Client: The target is a bacterial anti-sigma factor antagonist, with this sequence: MAFNIESEIINNAAKLTLIGELDGGTAPLFKEKIEEVAQAEISKLVLMMDQLEYMSSAGLRILVFAKQKMGSGVEIFLVGTQEMVNDTIEQTGLHHSFHLVESYDFHS

The starting nanobody is: QVQLQESGGGLVQPGGSLRLSCAASGSIAHFALLGWYRQDPGKGRELVALIFSDGGTYYAGSVKGRFTISRDNAKNTVYLEMSSLKPEDTAVYYCNAVRADSGGRFESFWGQGTQVTVSS

In silico complex, binder last:
């Protein structure tokens, strides 16, 4: 499946929707989106990952980049991770650095 | 399949230094991600430092500027150089190595851990 990433600012949250496969060829697109939303004054970064089917080490590197770029004042949510992607995040121990949740309510 | 063995832990006074080593039973050149984690009793593992295949690094905020991760592919070894150690750095330190398998899934390998105790 071709990779696609869409972004939207909702109040103080940046919503990024990741679709398809995140690998070395597509990771730069993800990085560019992180850099774009980091210019806004946000308190939450919400990654919609229920349509992300695969994530390589290049994708993991961009997740870590996002944590560094956003700083301690921005909470990062990984929403709806599929089993394969979730296992990758948990095996590396990165699940302790992010909020892994099944859903996110932008209206609360 | 790949075995990791940490060494270099021990008792050290505050402000002291230690160098942890993680020897792999095979080549680490093709691993996508190598890292160090630490764990207090009764708590989950905390990420300390990562080094990627392209040489990029990440450090937890609590250790940035004090710890350095490095790798020696010829010796199949990952290092964590720790300086200006504090009592809160006391933990069991684990080495972690991650690579992609032929099916596109990640394989993760963990060492047995080495104790670091910072105490006067």
């Amino acid at each position: 499946m071709a990779f696609n990433i869409e972004s939207e600012i909702i109040n103080n949250a940046a919503k990024l929707t990741l679709i398809g496969e995140l690998d070395g060829g597509t990771a730069p697109l993800f990085k560019e989106k992180i850099e774009e939303v980091a210019q806004a004054e946000i308190s939450k970064l919400v990654l919609m990952m229920d349509q992300l089917e695969y994530m390589s080490s290049a994708g993991l590197r961009i997740l870590v980049f996002a944590k560094q770029k956003m700083g301690s004042g921005v909470e990062i949510f990984l929403v709806g991770t599929q089993e394969m992607v979730n296992d990758t995040i948990e095996q590396t121990g990165l699940h302790h650095s992010f909020h892994l949740v099944e859903s996110y309510d932008f209206h609360s | 399949q790949v075995q990791l063995q940490e060494s270099g832990g021990g008792l050290v006074q505050p402000g002291g230094s230690l160098r942890l080593s993680c020897a792999a039973s095979g080549s680490i050149a093709h691993f996508a991600l190598l890292g160090w984690y630490r764990q207090d009793p009764g708590k989950g593992r905390e990420l300390v430092a990562l080094i990627f295949s392209d040489g990029g690094t990440y450090y937890a905020g609590s250790v940035k500027g004090r710890f350095t991760i490095s790798r020696d592919n010829a010796k199949n070894t990952v290092y964590l150089e720790m300086s200006s150690l504090k009592p809160e750095d006391t933990a069991v330190y684990y080495c972690n190595a991650v690579r992609a398998d032929s099916g596109g899934r990640f394989e993760s390998f963990w060492g047995q851990g080495t104790q670091v105790t910072v105490s006067s």

Consultant: All the structures and outcomes here are computed, from assessing predicted interfaces, and none is measured.

Client: The first trial makes F52->Q, Y58->W and R105->I, numbering sequentially along the nanobody. What happens?

Consultant: The calculation strongly disfavors the set. In CDR2, F52 rests against the target's R61 and V64, and Y58 against V64 and Q68. In CDR3, R105 forms a salt bridge with the target's D87. The variant has no reliable placement, so no single change can be blamed, and the starting design remains the current lead.

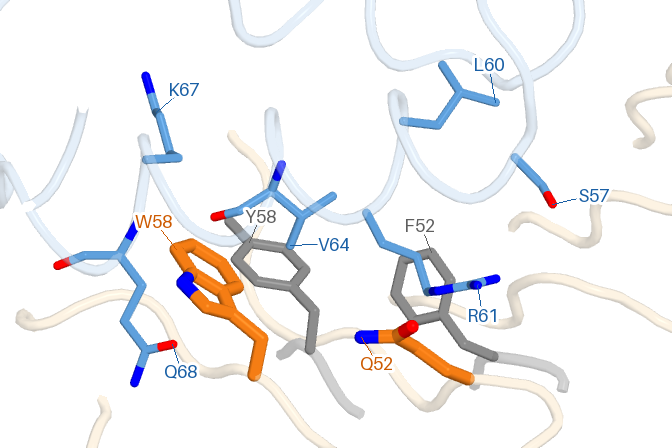
Y58->W and F52->Q near target R61, V64 and Q68, with old side chains gray, new ones orange and target residues blue. These views use one predicted model apiece and draw its polar contacts as dashes; the description keeps to bonds found in a majority of the models.

Client: What about S108->D in CDR3?

Consultant: It is heavily disfavored. S108 touches the target's Q91 and hydrogen bonds to its backbone. Aspartate may be a poor substitute because it cannot donate a hydrogen bond through its side chain and is costly to bury, though the variant's position is too uncertain to check this.

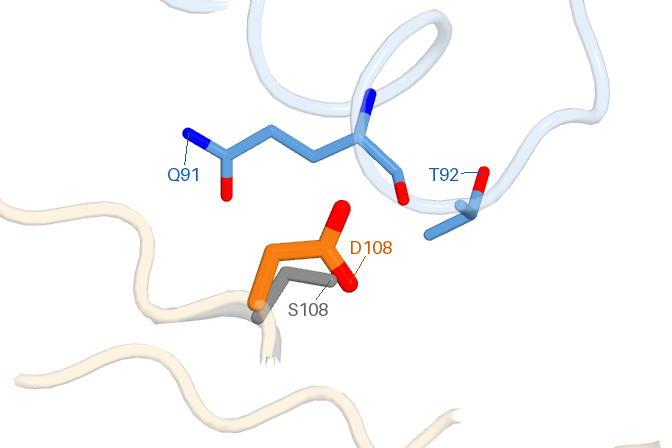
S108->D laid onto the earlier pose, beside target Q91 and T92.

Client: And D54->L in CDR2?

Consultant: The calculation disfavors it. The nanobody's D54 pairs with the target's R61 in a salt bridge, which leucine cannot form. Losing that pairing is a plausible cause, but no dependable model of the new complex emerges.

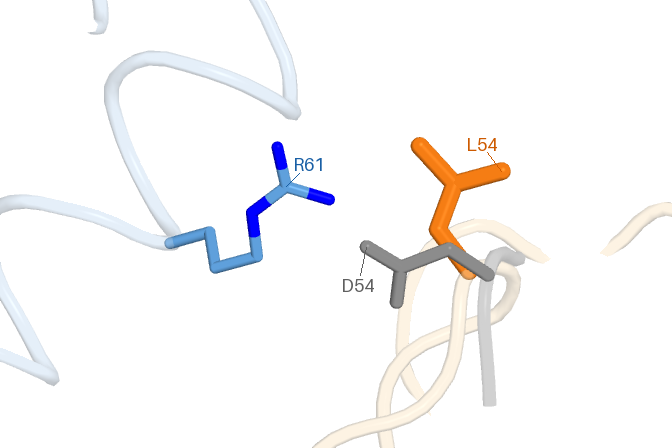
D54->L beside target R61.

Client: How does Y59->W fare?

Consultant: It leaves the prediction essentially unchanged. Y59, in CDR2, only grazes the target's Q68, while the larger tryptophan lies against it. The added contact brings no clear benefit, so the current lead keeps its tyrosine.

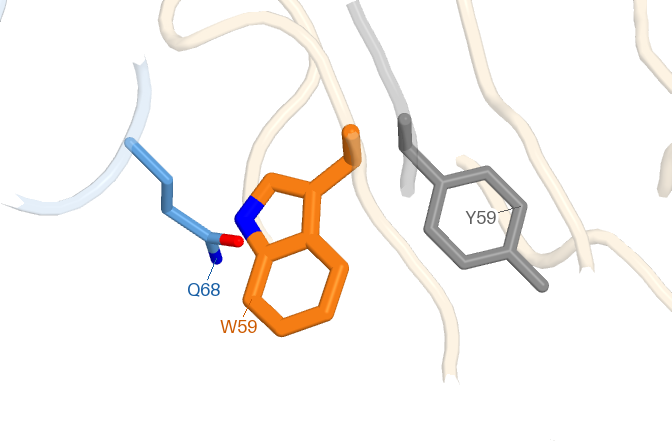
Y59->W beside target Q68.

Client: Suppose D54->R, Y59->F and R105->Y go in together?

Consultant: That combination is disfavored, and its binding mode is uncertain. It removes the nanobody's partners for the salt bridges to target R61 and D87, and drops a hydroxyl near Q68. Arginine at position 54 could also repel R61, but the effects cannot be separated.

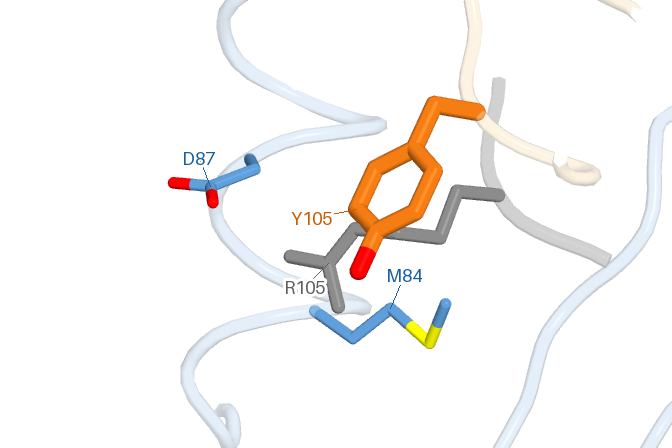
R105->Y near target M84 and D87.

Client: What of R105->Y, F106->L and S108->E, all in CDR3?

Consultant: They are disfavored by a wide margin. In the current lead, R105 pairs with the target's D87, F106 nestles among S56, S57, L60 and T88, and S108 bonds to the Q91 backbone. Altering them together may unsettle the loop's hold. With no trustworthy arrangement for the variant, this says little about each change alone.

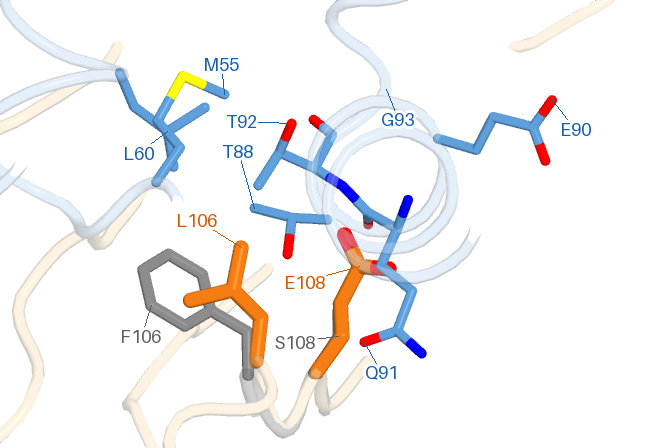
F106->L and S108->E laid onto the earlier pose, near target L60, T88, Q91 and T92.

Client: Next are L50->K, D54->E and S108->N.

Consultant: The calculation strongly disfavors this trial, and cannot place the nanobody with confidence. L50, in CDR2, sits at the edge of contact with the target's V64 and L94, hydrophobic neighbors that may suit lysine poorly. Glutamate lengthens the acid facing R61, and asparagine replaces the serine bonded to Q91. Any of these could contribute.

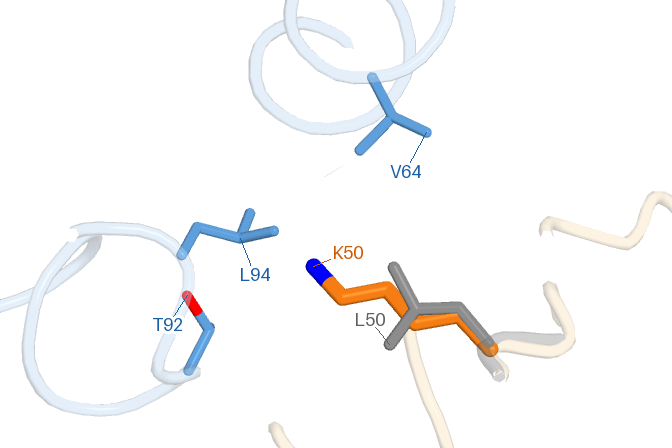
L50->K laid onto the earlier pose, near target V64, T92 and L94.

Client: What does A32->N do in CDR1?

Consultant: The calculation favors it, and it becomes the current lead. Alanine hardly reaches the target's S57, whereas asparagine meets it and forms a hydrogen bond, a natural match for a serine.

Contacts elsewhere shift too. The nanobody's L47 and L50 settle against the target's L94, and the backbone of its T57 bonds to Q68. Meanwhile V98 loses the target's T92, and S108 lets go of Q91. The gain may therefore reflect the overall fit as well as the new bond.

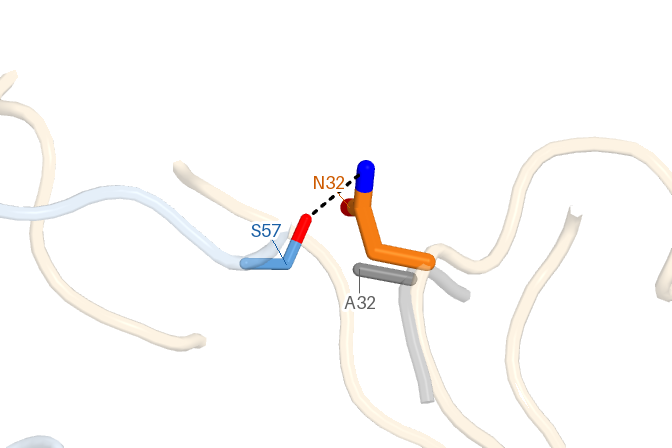
A32->N beside target S57.

Client: With N32 in place, how about L50->V?

Consultant: It is sharply disfavored. L50 leans on the target's L94, but the shorter valine keeps no consistent contact. The framework's L47 also loses L94, and Y37 loses its packing against T92. Other contacts form, including the nanobody's R45 with H96, V98 with T92 and S108 with the Q91 backbone, without making up the difference. Leucine's reach seems to hold this hydrophobic cluster together.

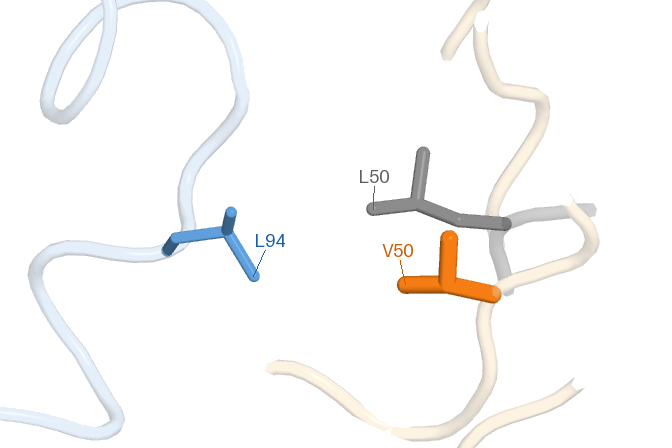
L50->V beside target L94.

Client: And Y58->V?

Consultant: This change is also heavily disfavored. In the current lead, Y58 lies against the target's V64 and L94 and hydrogen bonds to S97. Valine has neither the ring's span nor its hydroxyl, which probably explains the result, although the variant's placement is unreliable.

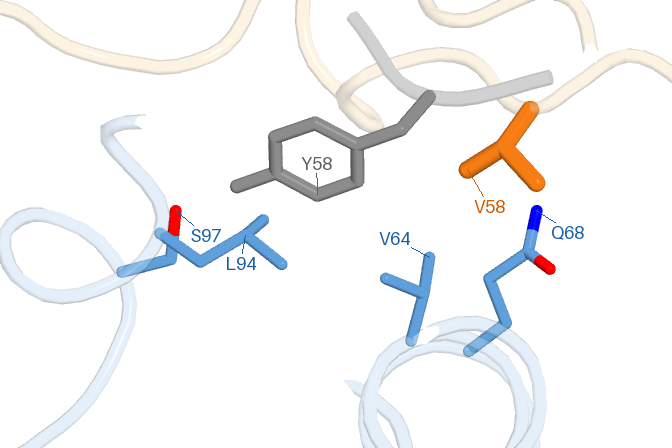
Y58->V among target V64, Q68, L94 and S97.

Client: What happens with N32->R, G56->S and Y58->S?

Consultant: The calculation disfavors them strongly, leaving no convincing complex. Arginine replaces the asparagine bonded to the target's S57, serine adds a side chain where the nanobody's G56 skims R61, and position 58 loses its ring. That last loss echoes the valine result, but this trial does not isolate it.

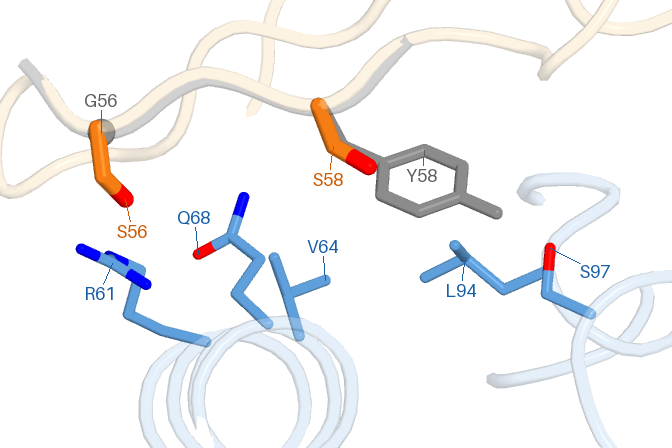
Y58->S and G56->S laid onto the earlier pose, near target R61, V64, L94 and S97.

Client: How does F52->L do?

Consultant: It is disfavored to a large degree. F52 covers L60, R61 and V64 on a target helix. Leucine is still hydrophobic, but is smaller and lacks a flat face, so it probably covers that patch less well. The variant's contacts are too uncertain to confirm this.

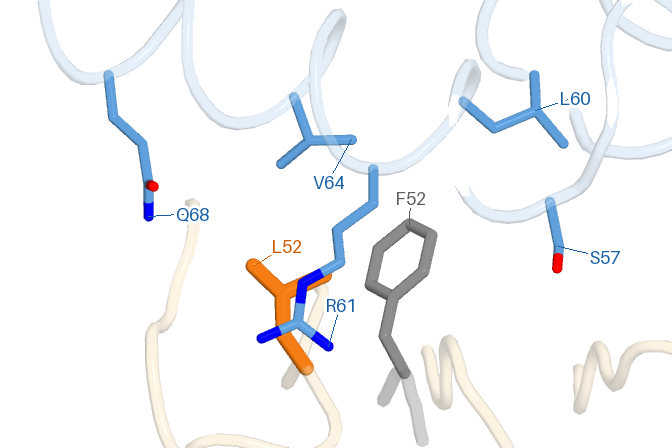
F52->L near target L60, R61 and V64.

Client: What about A100->D in CDR3?

Consultant: The calculation strongly favors it, making it the current lead. Alanine has no lasting contact, while aspartate sits against the target's S56 and S57 and hydrogen bonds to both the backbone and side chain of S57. That serine lies at the start of a helix, where exposed backbone NH groups often welcome a carboxylate, a likely reason for the gain.

The nanobody's F106 also picks up Q91. N32 gives up its hydrogen bond to S57 and L33 leaves T92, losses that appear affordable.

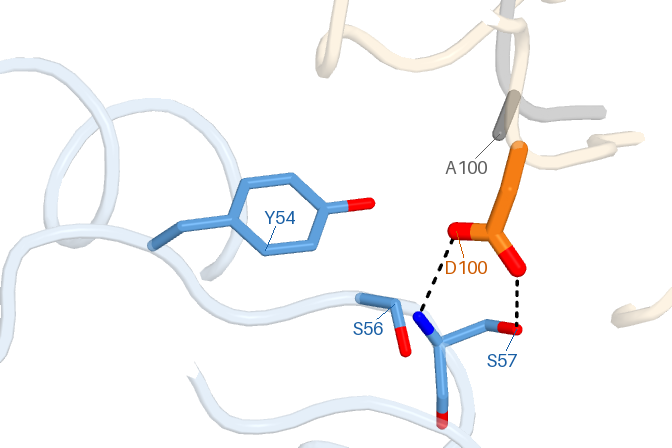
A100->D near target Y54, S56 and S57.

Client: And F52->L again, now alongside D100?

Consultant: It is disfavored here too, though less severely. Leucine keeps the target's R61 and V64 but misses L60, and the nanobody shifts. N32 gains hydrogen bonds to S57 and R61, while L47 and L50 come away from L94, and L47 from G93 as well. The phenylalanine ring seems to help seat the neighboring framework too.

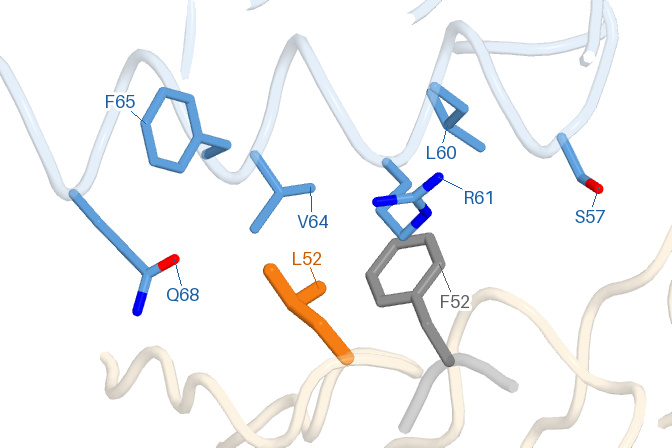
F52->L among target S57, L60, R61 and V64.

Client: What comes of V98->K, G104->K and F106->L in CDR3?

Consultant: Together they are favored by the calculation, and all carry forward into the current lead. V98 only brushes the target's Q91, whereas K98 lies along Q91 and T92. G104 scarcely meets the target's Y54 and M84, whereas K104 rests on Y54 and forms a salt bridge with E21. L106 keeps Q91 but gives up phenylalanine's contacts with S56, S57, L60 and T88.

Lysine offers both a long hydrocarbon stem and a charged tip, which may explain the gain. Still, no change can be credited alone, and the leucine could be helpful or merely tolerated.

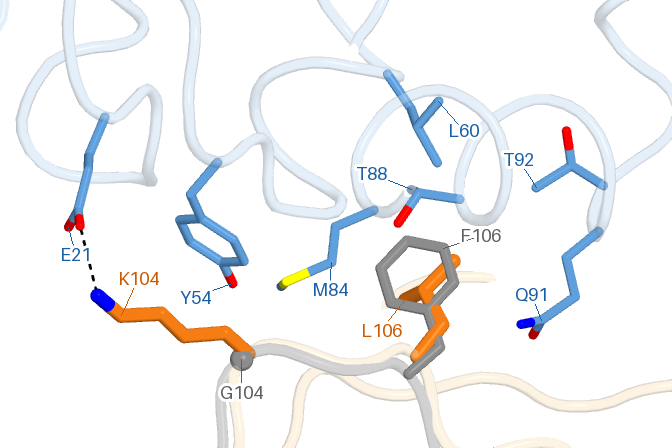
F106->L and G104->K near target E21, Y54, L60, T88 and Q91.

Client: How does F52->Q fare on this background?

Consultant: The calculation strongly disfavors it, so F52 stays. Glutamine still reaches the target's R61 and V64 but loses L60, and a restored hydrogen bond from N32 to S57 does not compensate. Like leucine, it apparently cannot match the ring's coverage of this helix.

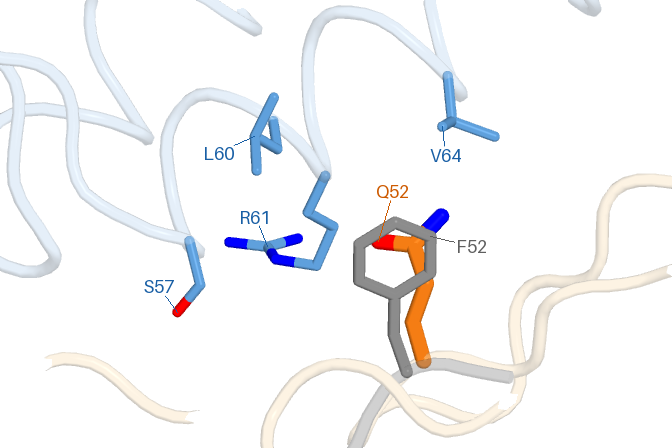
F52->Q near target S57, L60, R61 and V64.

Client: Which design is best overall?

Consultant: The one carrying A32->N, V98->K, A100->D, G104->K and F106->L. It is strongly favored over the start and its interface is predicted with confidence, though real binding remains untested.

Its sequence is: QVQLQESGGGLVQPGGSLRLSCAASGSIAHFNLLGWYRQDPGKGRELVALIFSDGGTYYAGSVKGRFTISRDNAKNTVYLEMSSLKPEDTAVYYCNAKRDDSGKRLESFWGQGTQVTVSS

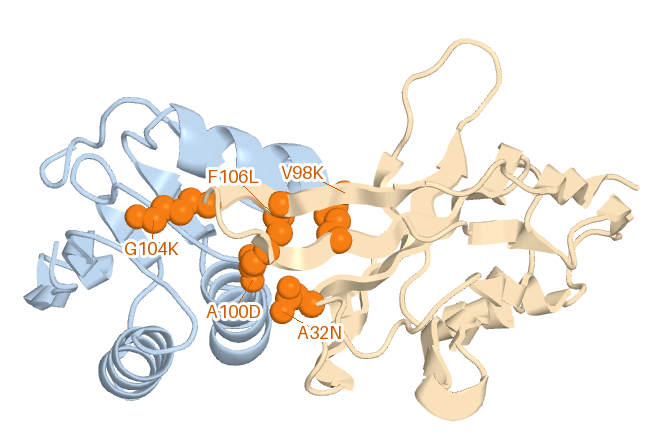
The final complex, with the target pale blue, the nanobody pale orange and side chains that differ from the start as orange spheres.

Client: So what does this target want from a binder?

Consultant: The predictions favor a hydrophobic center with well-placed polar partners around it. At the center, the nanobody's F52 covers the target's L60, R61 and V64, its L47 and L50 meet L94, and its Y58 spans V64 and L94 while bonding to S97. That argues for aromatic rings at 52 and 58 and leucine's length at 50.

Around this, the predictions favor an aspartate at nanobody position 100 for the target's S57, the largest gain from a single change, with asparagine at 32 alongside and aspartate at 54 for R61. The nanobody's Y37 and T57 add hydrogen bonds to the target's T92 and Q68. Lysines at 98 and 104, reaching Q91 and E21 respectively, are supported only as a group with L106.

The changes to avoid, by these predictions, are shrinking 50 or 58, replacing the ring at 52 with leucine or glutamine, swapping the acid at 54 for leucine and, at least in the starting design, putting aspartate at 108. Extra bulk at 59 adds contact without a predicted benefit.